The target is a fimbrial protein from Gammaproteobacteria, or possibly one domain of it, and the binder is an antibody Fv.

Target sequence: ALEGTEFARAQLSEAMTLASGLKTKVSDIFSQDGSCPANTAATAGIEKDTDINGKYVAKVTTGGTAAASGGCTIVATMKASDVATPLRGKTLTLTLGNADKGSYTWACTSNADNKYLPKTCQTATTTTP

Starting design: VH: EVQLVESGGGLIQPGGSLRLSCAASGLTLSDYVMHWVRQAPGKGLEWVSVLNLKGKTNYADSVKGRFTISRNNSKNTLYLQMNSLRAEDTAIYYCARALERGGFSWGQGTLVTVSS VL: DIQMTQSPSSVSASVGDRVTITCRASQGINTWLAWYQQKPGKAPQLLIYAADTLESGVPPRFSGSGSGTDFTLTITSLQPEDFASYYCQQNIDSNTATFGGGTKVEIK

Modelled complex:
Amino acid sequence: ALEGTEFARAQLSEAMTLASGLKTKVSDIFSQDGSCPANTAATAGIEKDTDINGKYVAKVTTGGTAAASGGCTIVATMKASDVATPLRGKTLTLTLGNADKGSYTWACTSNADNKYLPKTCQTATTTTP
Amino acid sequence: EVQLVESGGGLIQPGGSLRLSCAASGLTLSDYVMHWVRQAPGKGLEWVSVLNLKGKTNYADSVKGRFTISRNNSKNTLYLQMNSLRAEDTAIYYCARALERGGFSWGQGTLVTVSS
Amino acid sequence: DIQMTQSPSSVSASVGDRVTITCRASQGINTWLAWYQQKPGKAPQLLIYAADTLESGVPPRFSGSGSGTDFTLTITSLQPEDFASYYCQQNIDSNTATFGGGTKVEIK
């Protein structure tokens, strides 16, 4: 069955794709205005958060607190149903950084278990030599 | 150590003007969105003004047209120029830094009293 | 403009009591909500950011919850140092901030 790790990873890939689709617009607004757009209603060419959805993703919400280093966020929230059980209601967050150093970065974090996450979103595991 | 220290408060007559200062140490003010927040005696917190990373400003309706927020980067100091002061402007004025994680970090405040 | 309605305006409680304070936003603010504690003559101090995350050094008897429009601050076993005023705050777009009206927690 596809309810295992492979199925969950495919569902989170949608979250990454939808969140990543907003990177450029959020970066442009930050660089021009010094602010982080919040899309609880449609704003600045970004749709309302609940209107940005997919098969497995309920919404994609922009926000965050601007500082010189970045701080804007893009949060994909997984649906509460019709999604692998360990992912229900979990989020994948992209956070704008390095903006004061001339090369914007987007760090990925999530409250889903590492085994379901793209490698770039995984938290480091503790190892003992 | 990060510190925000407000100064310039005092007693002023209605219609007068006063400039508040907020000197920062341990951080570069222009890297952060900065706010002024006030608190009338015995009352709650009231947002007053913001200065963003690109120098854009916004004000509460109660002070719009009378107050001006600004910054001097070489002195690492935030200002609130208050003109046409009214009795209802009497408050402790706090300088606040918006934190990337959420919420504000506050100075200790400076008291402005507007009274005949 | 986002209004923050905080209740109750005051509560009388004893050491050891559970205290619950609520905030309601007039429109969705996701989790961009902070809670502050303020003692008389002092500046507000950040307790909770992002609706549910404790600021460093804040005792675990404080907790926050909520998203969207309805938020709660809970003190699970009131201590003498917790008698103070509490405020919620939204700052969703960094262009304004709006505070709740405050809750004074007093000794019974």
């Amino acid at each position: 069955a596809l309810e295992g790790t492979e199925f969950a990873r495919a569902q989170l890939s949608e979250a990454m794709t939808l969140a990543s689709g907003l990177k450029t617009k959020v970066s442009d607004i930050f660089s021009q205005d010094g602010s982080c757009p919040a899309n609880t209603a449609a704003t600045a060419g970004i749709e309302k958060d609940t209107d940005i959805n997919g098969k497995y993703v309920a919404k994609v919400t922009t926000g965050g607190t601007a500082a010189a280093s970045g701080g804007c966020t893009i949060v994909a929230t997984m649906k509460a149903s019709d999604v692998a059980t360990p992912l229900r209601g979990k989020t994948l967050t992209l956070t704008l950084g390095n903006a004061d150093k001339g090369s914007y970065t987007w760090a990925c974090t999530s409250n889903a278990d590492n085994k379901y996450l793209p490698k770039t979103c995984q938290t480091a595991t503790t190892t003992t030599p | 150590e990060v510190q925000l220290v407000e100064s310039g408060g005092g007693l002023i007559q209605p219609g007068g003007s006063l400039r508040l200062s907020c000197a920062a140490s341990g951080l570069t003010l222009s890297d952060y969105v900065m706010h002024w927040v006030r608190q009338a005696p015995g009352k709650g917190l009231e947002w007053v003004s913001v200065l963003n990373l690109k120098g854009k400003t916004n004000y509460a309706d109660s002070v719009k047209g009378r107050f001006t927020i600004s910054r001097n980067n070489s002195k690492n100091t935030l200002y609130l120029q208050m003109n046409s002061l009214r009795a209802e402007d009497t408050a402790i004025y706090y300088c606040a830094r918006a934190l990337e994680r959420g919420g504000f970090s506050w100075g200790q405040g400076t008291l402005v009293t507007v009274s005949s | 403009d986002i209004q923050m309605t905080q209740s109750p305006s005051s509560v009388s409680a004893s050491v050891g009591d559970r205290v619950t304070i609520t905030c309601r936003a007039s429109q969705g603010i996701n989790t961009w909500l902070a809670w502050y504690q303020q003692k008389p003559g002092k500046a507000p101090q950040l307790l909770i950011y992002a609706a549910d995350t404790l600021e460093s050094g804040v005792p675990p008897r404080f907790s926050g919850s909520g998203s969207g429009t309805d938020f709660t601050l809970t003190i699970t076993s009131l201590q003498p140092e917790d008698f103070a005023s509490y405020y919620c705050q939204q700052n969703i777009d960094s262009n304004t901030a709006t505070f709740g009206g405050g809750t004074k927690v007093e000794i019974k």

Residues are numbered sequentially along each chain; those marked heavy or light are the binder's, and all others are the target's. The site centres on a small-residue loop, Gly64 to Ser69, and a helix end around Asp33. Initially, the heavy CDRs touch both, while light Trp32 lies against Gly63 and Gly64. All structures and outcomes here are computed, and no affinity has been measured.

The first mutant, with isoleucine in place of heavy Asp31 in CDR-H1, ranks worse. Both residues rest on Ala68 and share a backbone hydrogen bond with it, and light Ser94 gains a bond to the Ala66 backbone, so the contacts do not explain the decline.

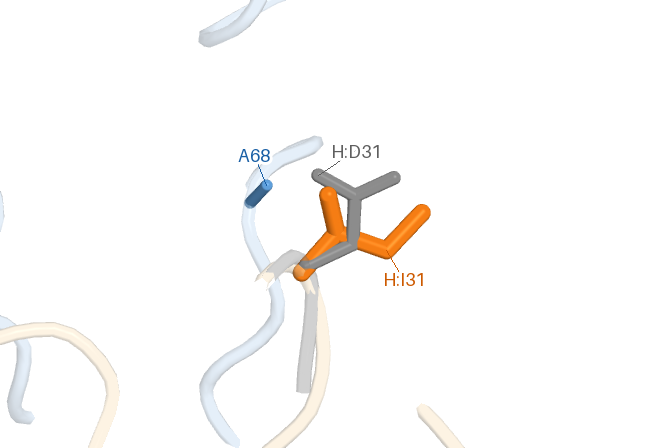
Isoleucine replaces heavy Asp31 beside Ala68, with the old side chain gray, the new one orange and target residues blue. Throughout, dashed lines are the polar contacts of just the one model drawn; only those that persist from model to model count as bonds in the text.

Lysine in place of heavy Gly102 in CDR-H3 is expected to hurt. The glycine grazes Thr65, whereas the lysine finds no lasting partner. Despite new light-chain bonds to Thr40 and the Cys36 backbone, the loop may accommodate a long, charged side chain poorly here.

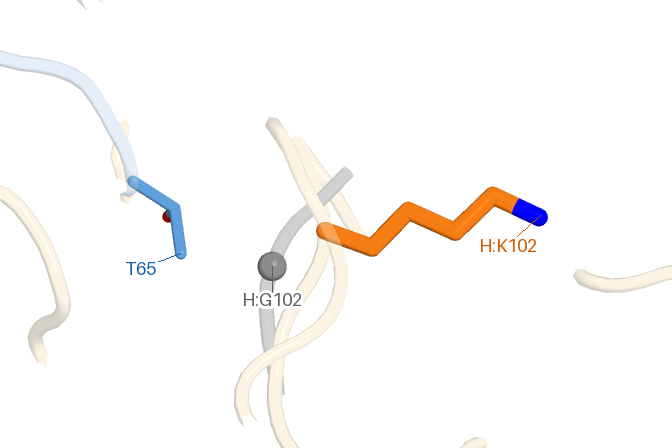
Lysine replaces heavy Gly102 near Thr65.

With asparagine in place of heavy Glu100, predicted affinity falls sharply. Glutamate lies against Ala67 and hydrogen-bonds to Ser69, but the mutant cannot be placed reliably on the target. Its contacts are therefore unknown, though a short polar amide may cover this surface poorly.

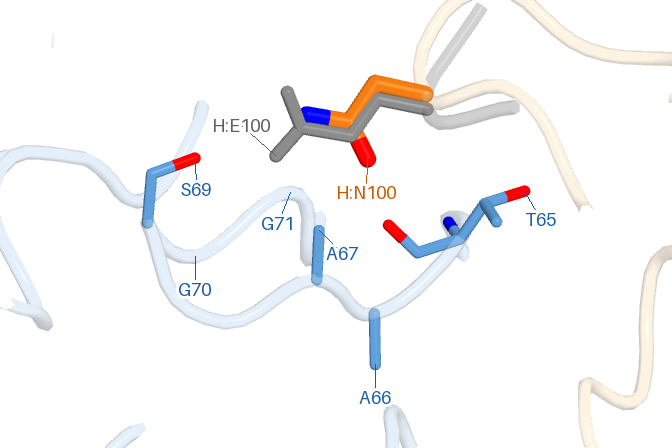
Asparagine replaces heavy Glu100, shown with Thr65, Ala67, Ser69 and Gly71.

Tyrosine in place of light Gln27 in CDR-L1 is expected to enhance affinity and joins the running best. Glutamine has no persistent contact, while tyrosine lies against Thr40, Lys48 and Asp49 and hydrogen-bonds to Asp49. A broad ring with a polar tip plausibly suits this mixed surface. Heavy Lys56 also comes to touch Asp33.

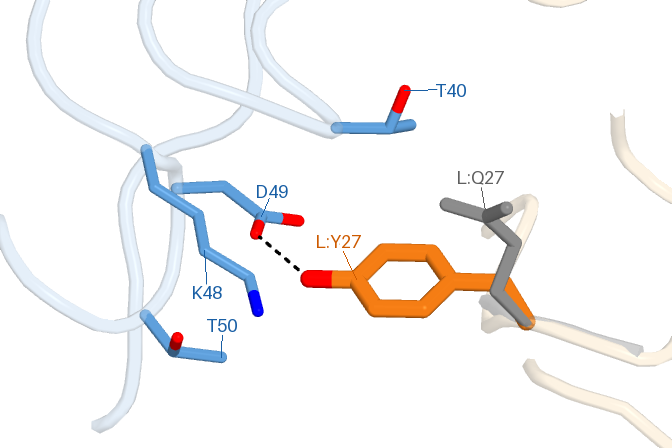
Tyrosine replaces light Gln27 near Thr40, Lys48 and Asp49, with the old binder laid onto the new pose.

Tyrosine in place of heavy Val33 ranks far worse. It keeps valine's contact with Ala66, reaches Ser35 and hydrogen-bonds to the Gly34 backbone. These additions do not account for the loss, though the ring may be too bulky between the two target segments.

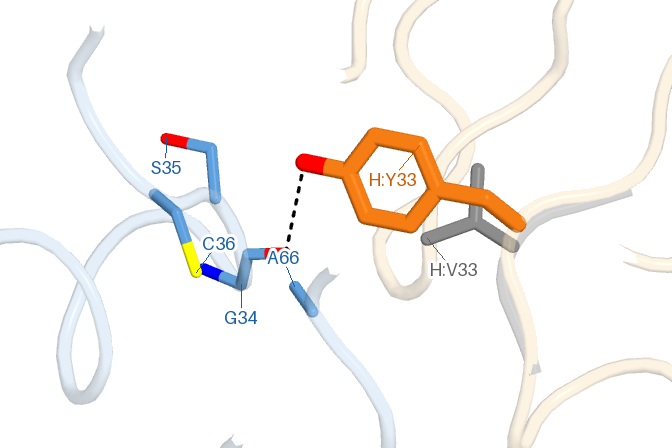
Tyrosine replaces heavy Val33 among Gly34, Ser35, Cys36 and Ala66.

Leucine in place of light Ile92 in CDR-L3 raises predicted affinity and is carried forward. Isoleucine only brushes the surface, whereas leucine settles on Thr61 and forms a backbone hydrogen bond with Gly64. Light Ser94 also bonds to the Gly64 backbone and touches Thr65. Moving the side-chain branch outward may let the two loops fit more closely.

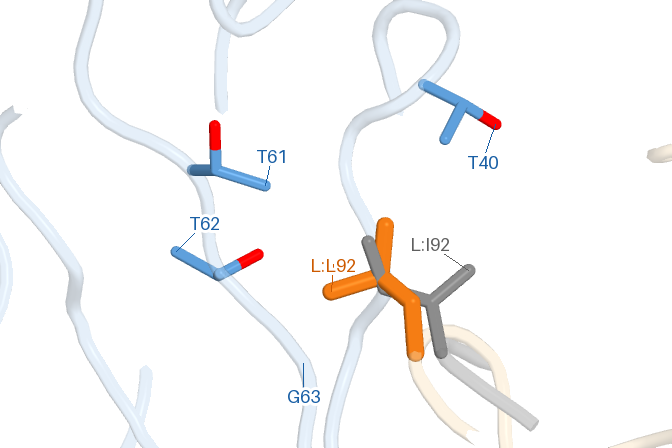
Leucine replaces light Ile92 near Thr40, Thr61, Thr62 and Gly63.

Glycine in place of heavy Asn52 in CDR-H2 leaves the ranking about level and is not kept. The hydrogen bond to the Asp33 backbone disappears, while heavy Leu53 gains contact with Gly34, perhaps in compensation.

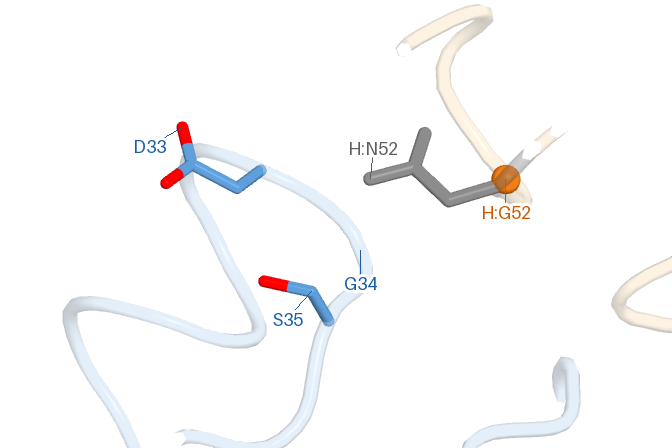
Glycine replaces heavy Asn52 beside Asp33, Gly34 and Ser35.

Isoleucine in place of heavy Glu100, together with alanine in place of light Trp32, is expected to help, and both enter the running best. Isoleucine still covers Ala67 and Gly71 but gives up the bonds to Ser69 and the Gly71 backbone. Alanine loses tryptophan's contacts with Gly64 and Thr73. Elsewhere, heavy Leu53 gains packing and a backbone bond with Gly34, while heavy Lys54 loses its bond to Ser31. Nonpolar cover may suit Ala67, or removing the indole may ease the fit, but neither edit can be credited alone.

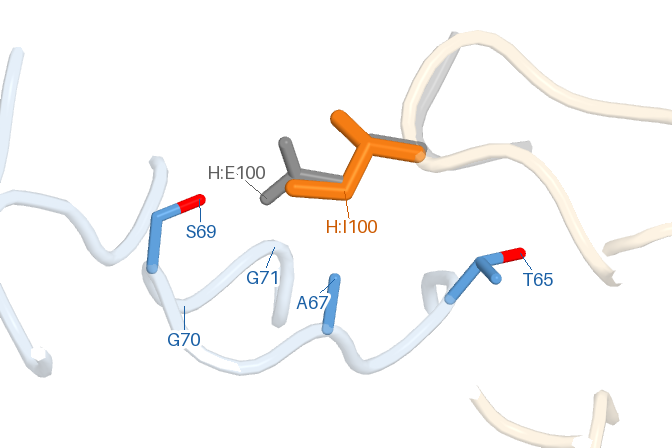
Isoleucine replaces heavy Glu100, shown with Thr65, Ala67, Ser69 and Gly71.

Proline in place of heavy Asp31, with phenylalanine in place of heavy Leu53, makes little predicted difference, and neither is retained. Proline keeps the backbone bond to Ala68 but no longer rests on it. Phenylalanine adds Ala68 to leucine's partners, Phe30, Gly34, Ala66 and Ala67, but loses the Gly34 backbone bond. This largely nonpolar patch appears to accept either side chain.

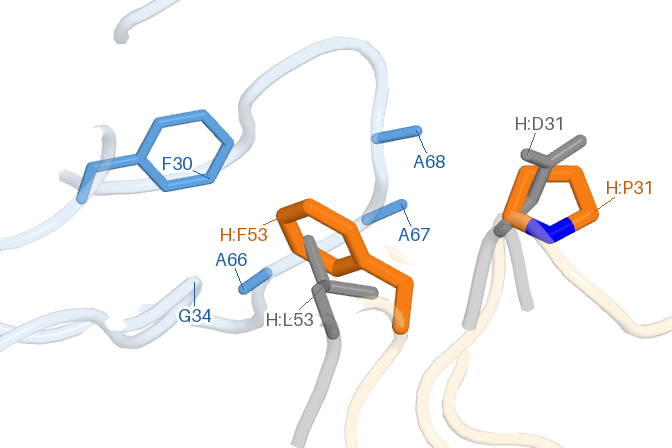
Phenylalanine replaces heavy Leu53 and proline replaces heavy Asp31 near Phe30, Gly34 and Ala66 to Ala68.

Glutamate in place of heavy Asp31, paired with lysine in place of light Asn91, is expected to reduce affinity. Glutamate preserves the Ala68 contacts, and lysine, like asparagine, only skims Thr65. Heavy Asn52 and Leu53 lose their hold on Gly34, although heavy Lys54 regains Ser31. The responsible edit cannot be identified.

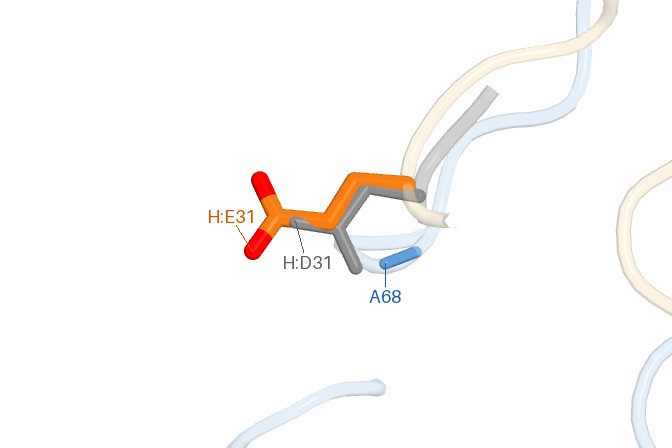
Glutamate replaces heavy Asp31 beside Ala68.

With valine in place of light Asn30, predicted affinity holds roughly steady, and the running best stands. Valine rests on Thr61, which asparagine only grazes. Heavy Asn52 and Leu53 again release Gly34, so that loss alone need not lower the ranking.

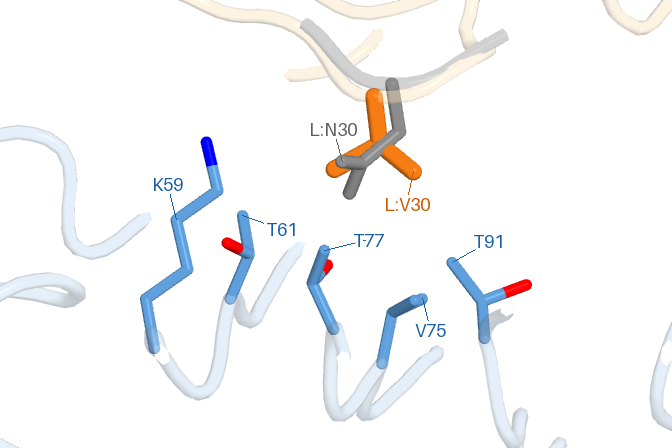
Valine replaces light Asn30 near Lys59, Thr61, Val75 and Thr77.

Asparagine in place of heavy Leu99, combined with arginine in place of light Tyr27, ranks worse. Heavy position 99 stays marginal to Thr65, but arginine merely brushes Thr40, forfeiting tyrosine's packing and its Asp49 bond. Backbone bonds from heavy Leu53 to Gly34 and light Asn95 to Cys36 also vanish. Losing the ring is a plausible cause, though it is not isolated.

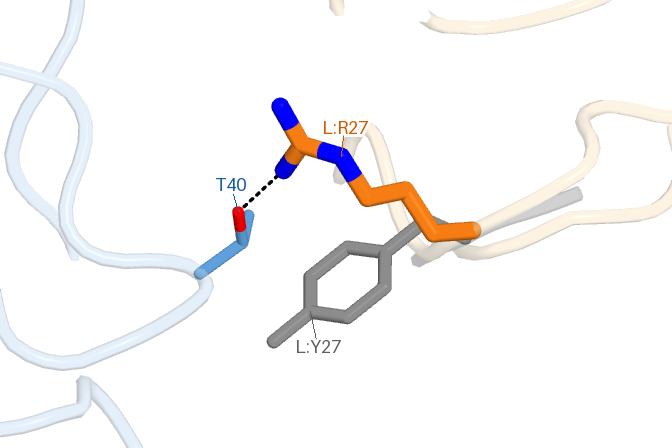
Arginine replaces light Tyr27 near Thr40, with the old binder laid onto the new pose.

Valine in place of heavy Ile100, with serine in place of light Asn95, ranks about the same and is set aside. Valine keeps Ala67 but not Gly71, and serine drops the Cys36 backbone bond. Neither lost contact seems essential.

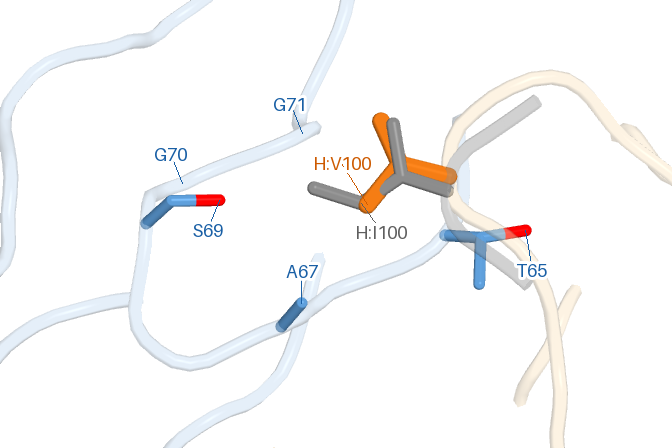
Valine replaces heavy Ile100, shown with Thr65, Ala67, Ser69 and Gly71.

Glycine in place of heavy Ala98, alongside isoleucine in place of heavy Leu99, is predicted to be neutral, and neither is adopted. Both positions lie at the fringe of Thr65 before and after, consistent with a minor role.

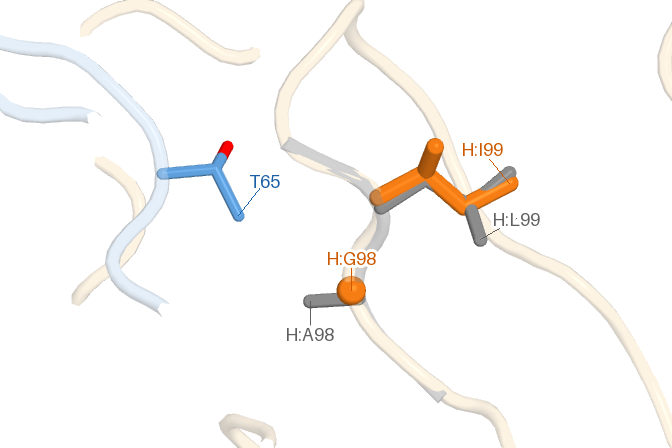
Glycine and isoleucine replace heavy Ala98 and Leu99 near Thr65.

Histidine in place of heavy Lys56 scarcely moves predicted affinity, so lysine stays. Its salt bridge to Asp33 gives way to glancing contact with Gln32 and Asp33. The charge pair may contribute little because water competes for both partners.

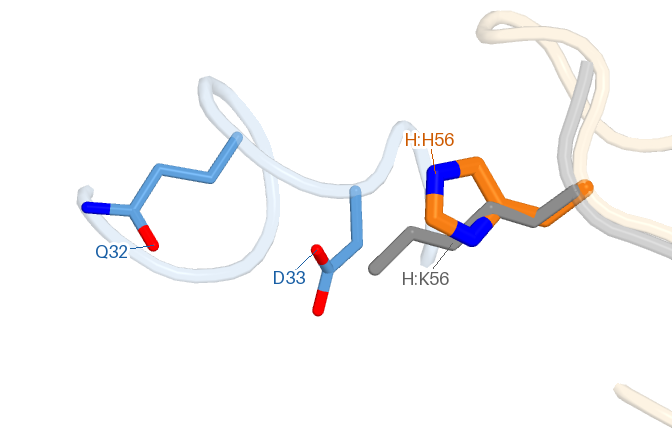
Histidine replaces heavy Lys56 near Gln32 and Asp33.

Serine in place of light Asn91 also leaves the ranking essentially unchanged and is not taken up. Both small polar residues make only faint contact with Gly64 and Thr65.

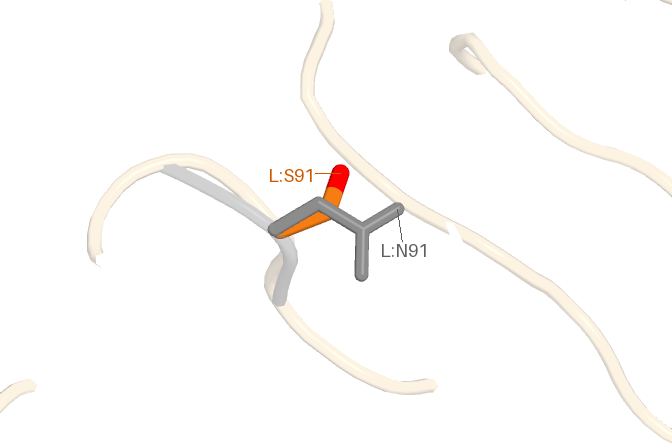
Serine replaces light Asn91, with no target residue close enough to be drawn.

The best design overall carries heavy Ile100 and light Tyr27, Ala32 and Leu92. It ranks far better than the start, and its interface is predicted with confidence.

Final design: VH: EVQLVESGGGLIQPGGSLRLSCAASGLTLSDYVMHWVRQAPGKGLEWVSVLNLKGKTNYADSVKGRFTISRNNSKNTLYLQMNSLRAEDTAIYYCARALIRGGFSWGQGTLVTVSS VL: DIQMTQSPSSVSASVGDRVTITCRASYGINTALAWYQQKPGKAPQLLIYAADTLESGVPPRFSGSGSGTDFTLTITSLQPEDFASYYCQQNLDSNTATFGGGTKVEIK

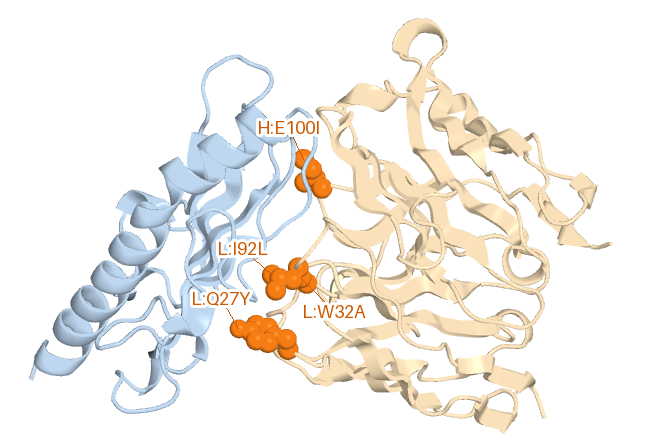
The final complex shows the target in pale blue, the binder in pale orange and the changed side chains as orange spheres.

Against this target, the predictions favor close nonpolar packing and hydrogen bonds to exposed backbone. On the heavy chain, that means compact Val33 on Ala66, leucine or perhaps phenylalanine at 53 against Phe30, and isoleucine or perhaps valine at 100 over Ala67, both seen only with light Ala32. Heavy Asp31 holds the Ala68 backbone. On the light chain, they favor tyrosine at 27 reaching Asp49, and leucine at 92 on Thr61, joining Ser94 in bonding to Gly64. The polar contacts of heavy Asn52, heavy Lys56 and light Asn95 appear individually dispensable.

The predictions most strongly disfavor tyrosine at heavy 33 and asparagine at heavy 100, followed by isoleucine at heavy 31 and lysine at heavy 102. Arginine at light 27, asparagine at heavy 99, glutamate at heavy 31 and lysine at light 91 are suspect only as members of pairs that rank worse.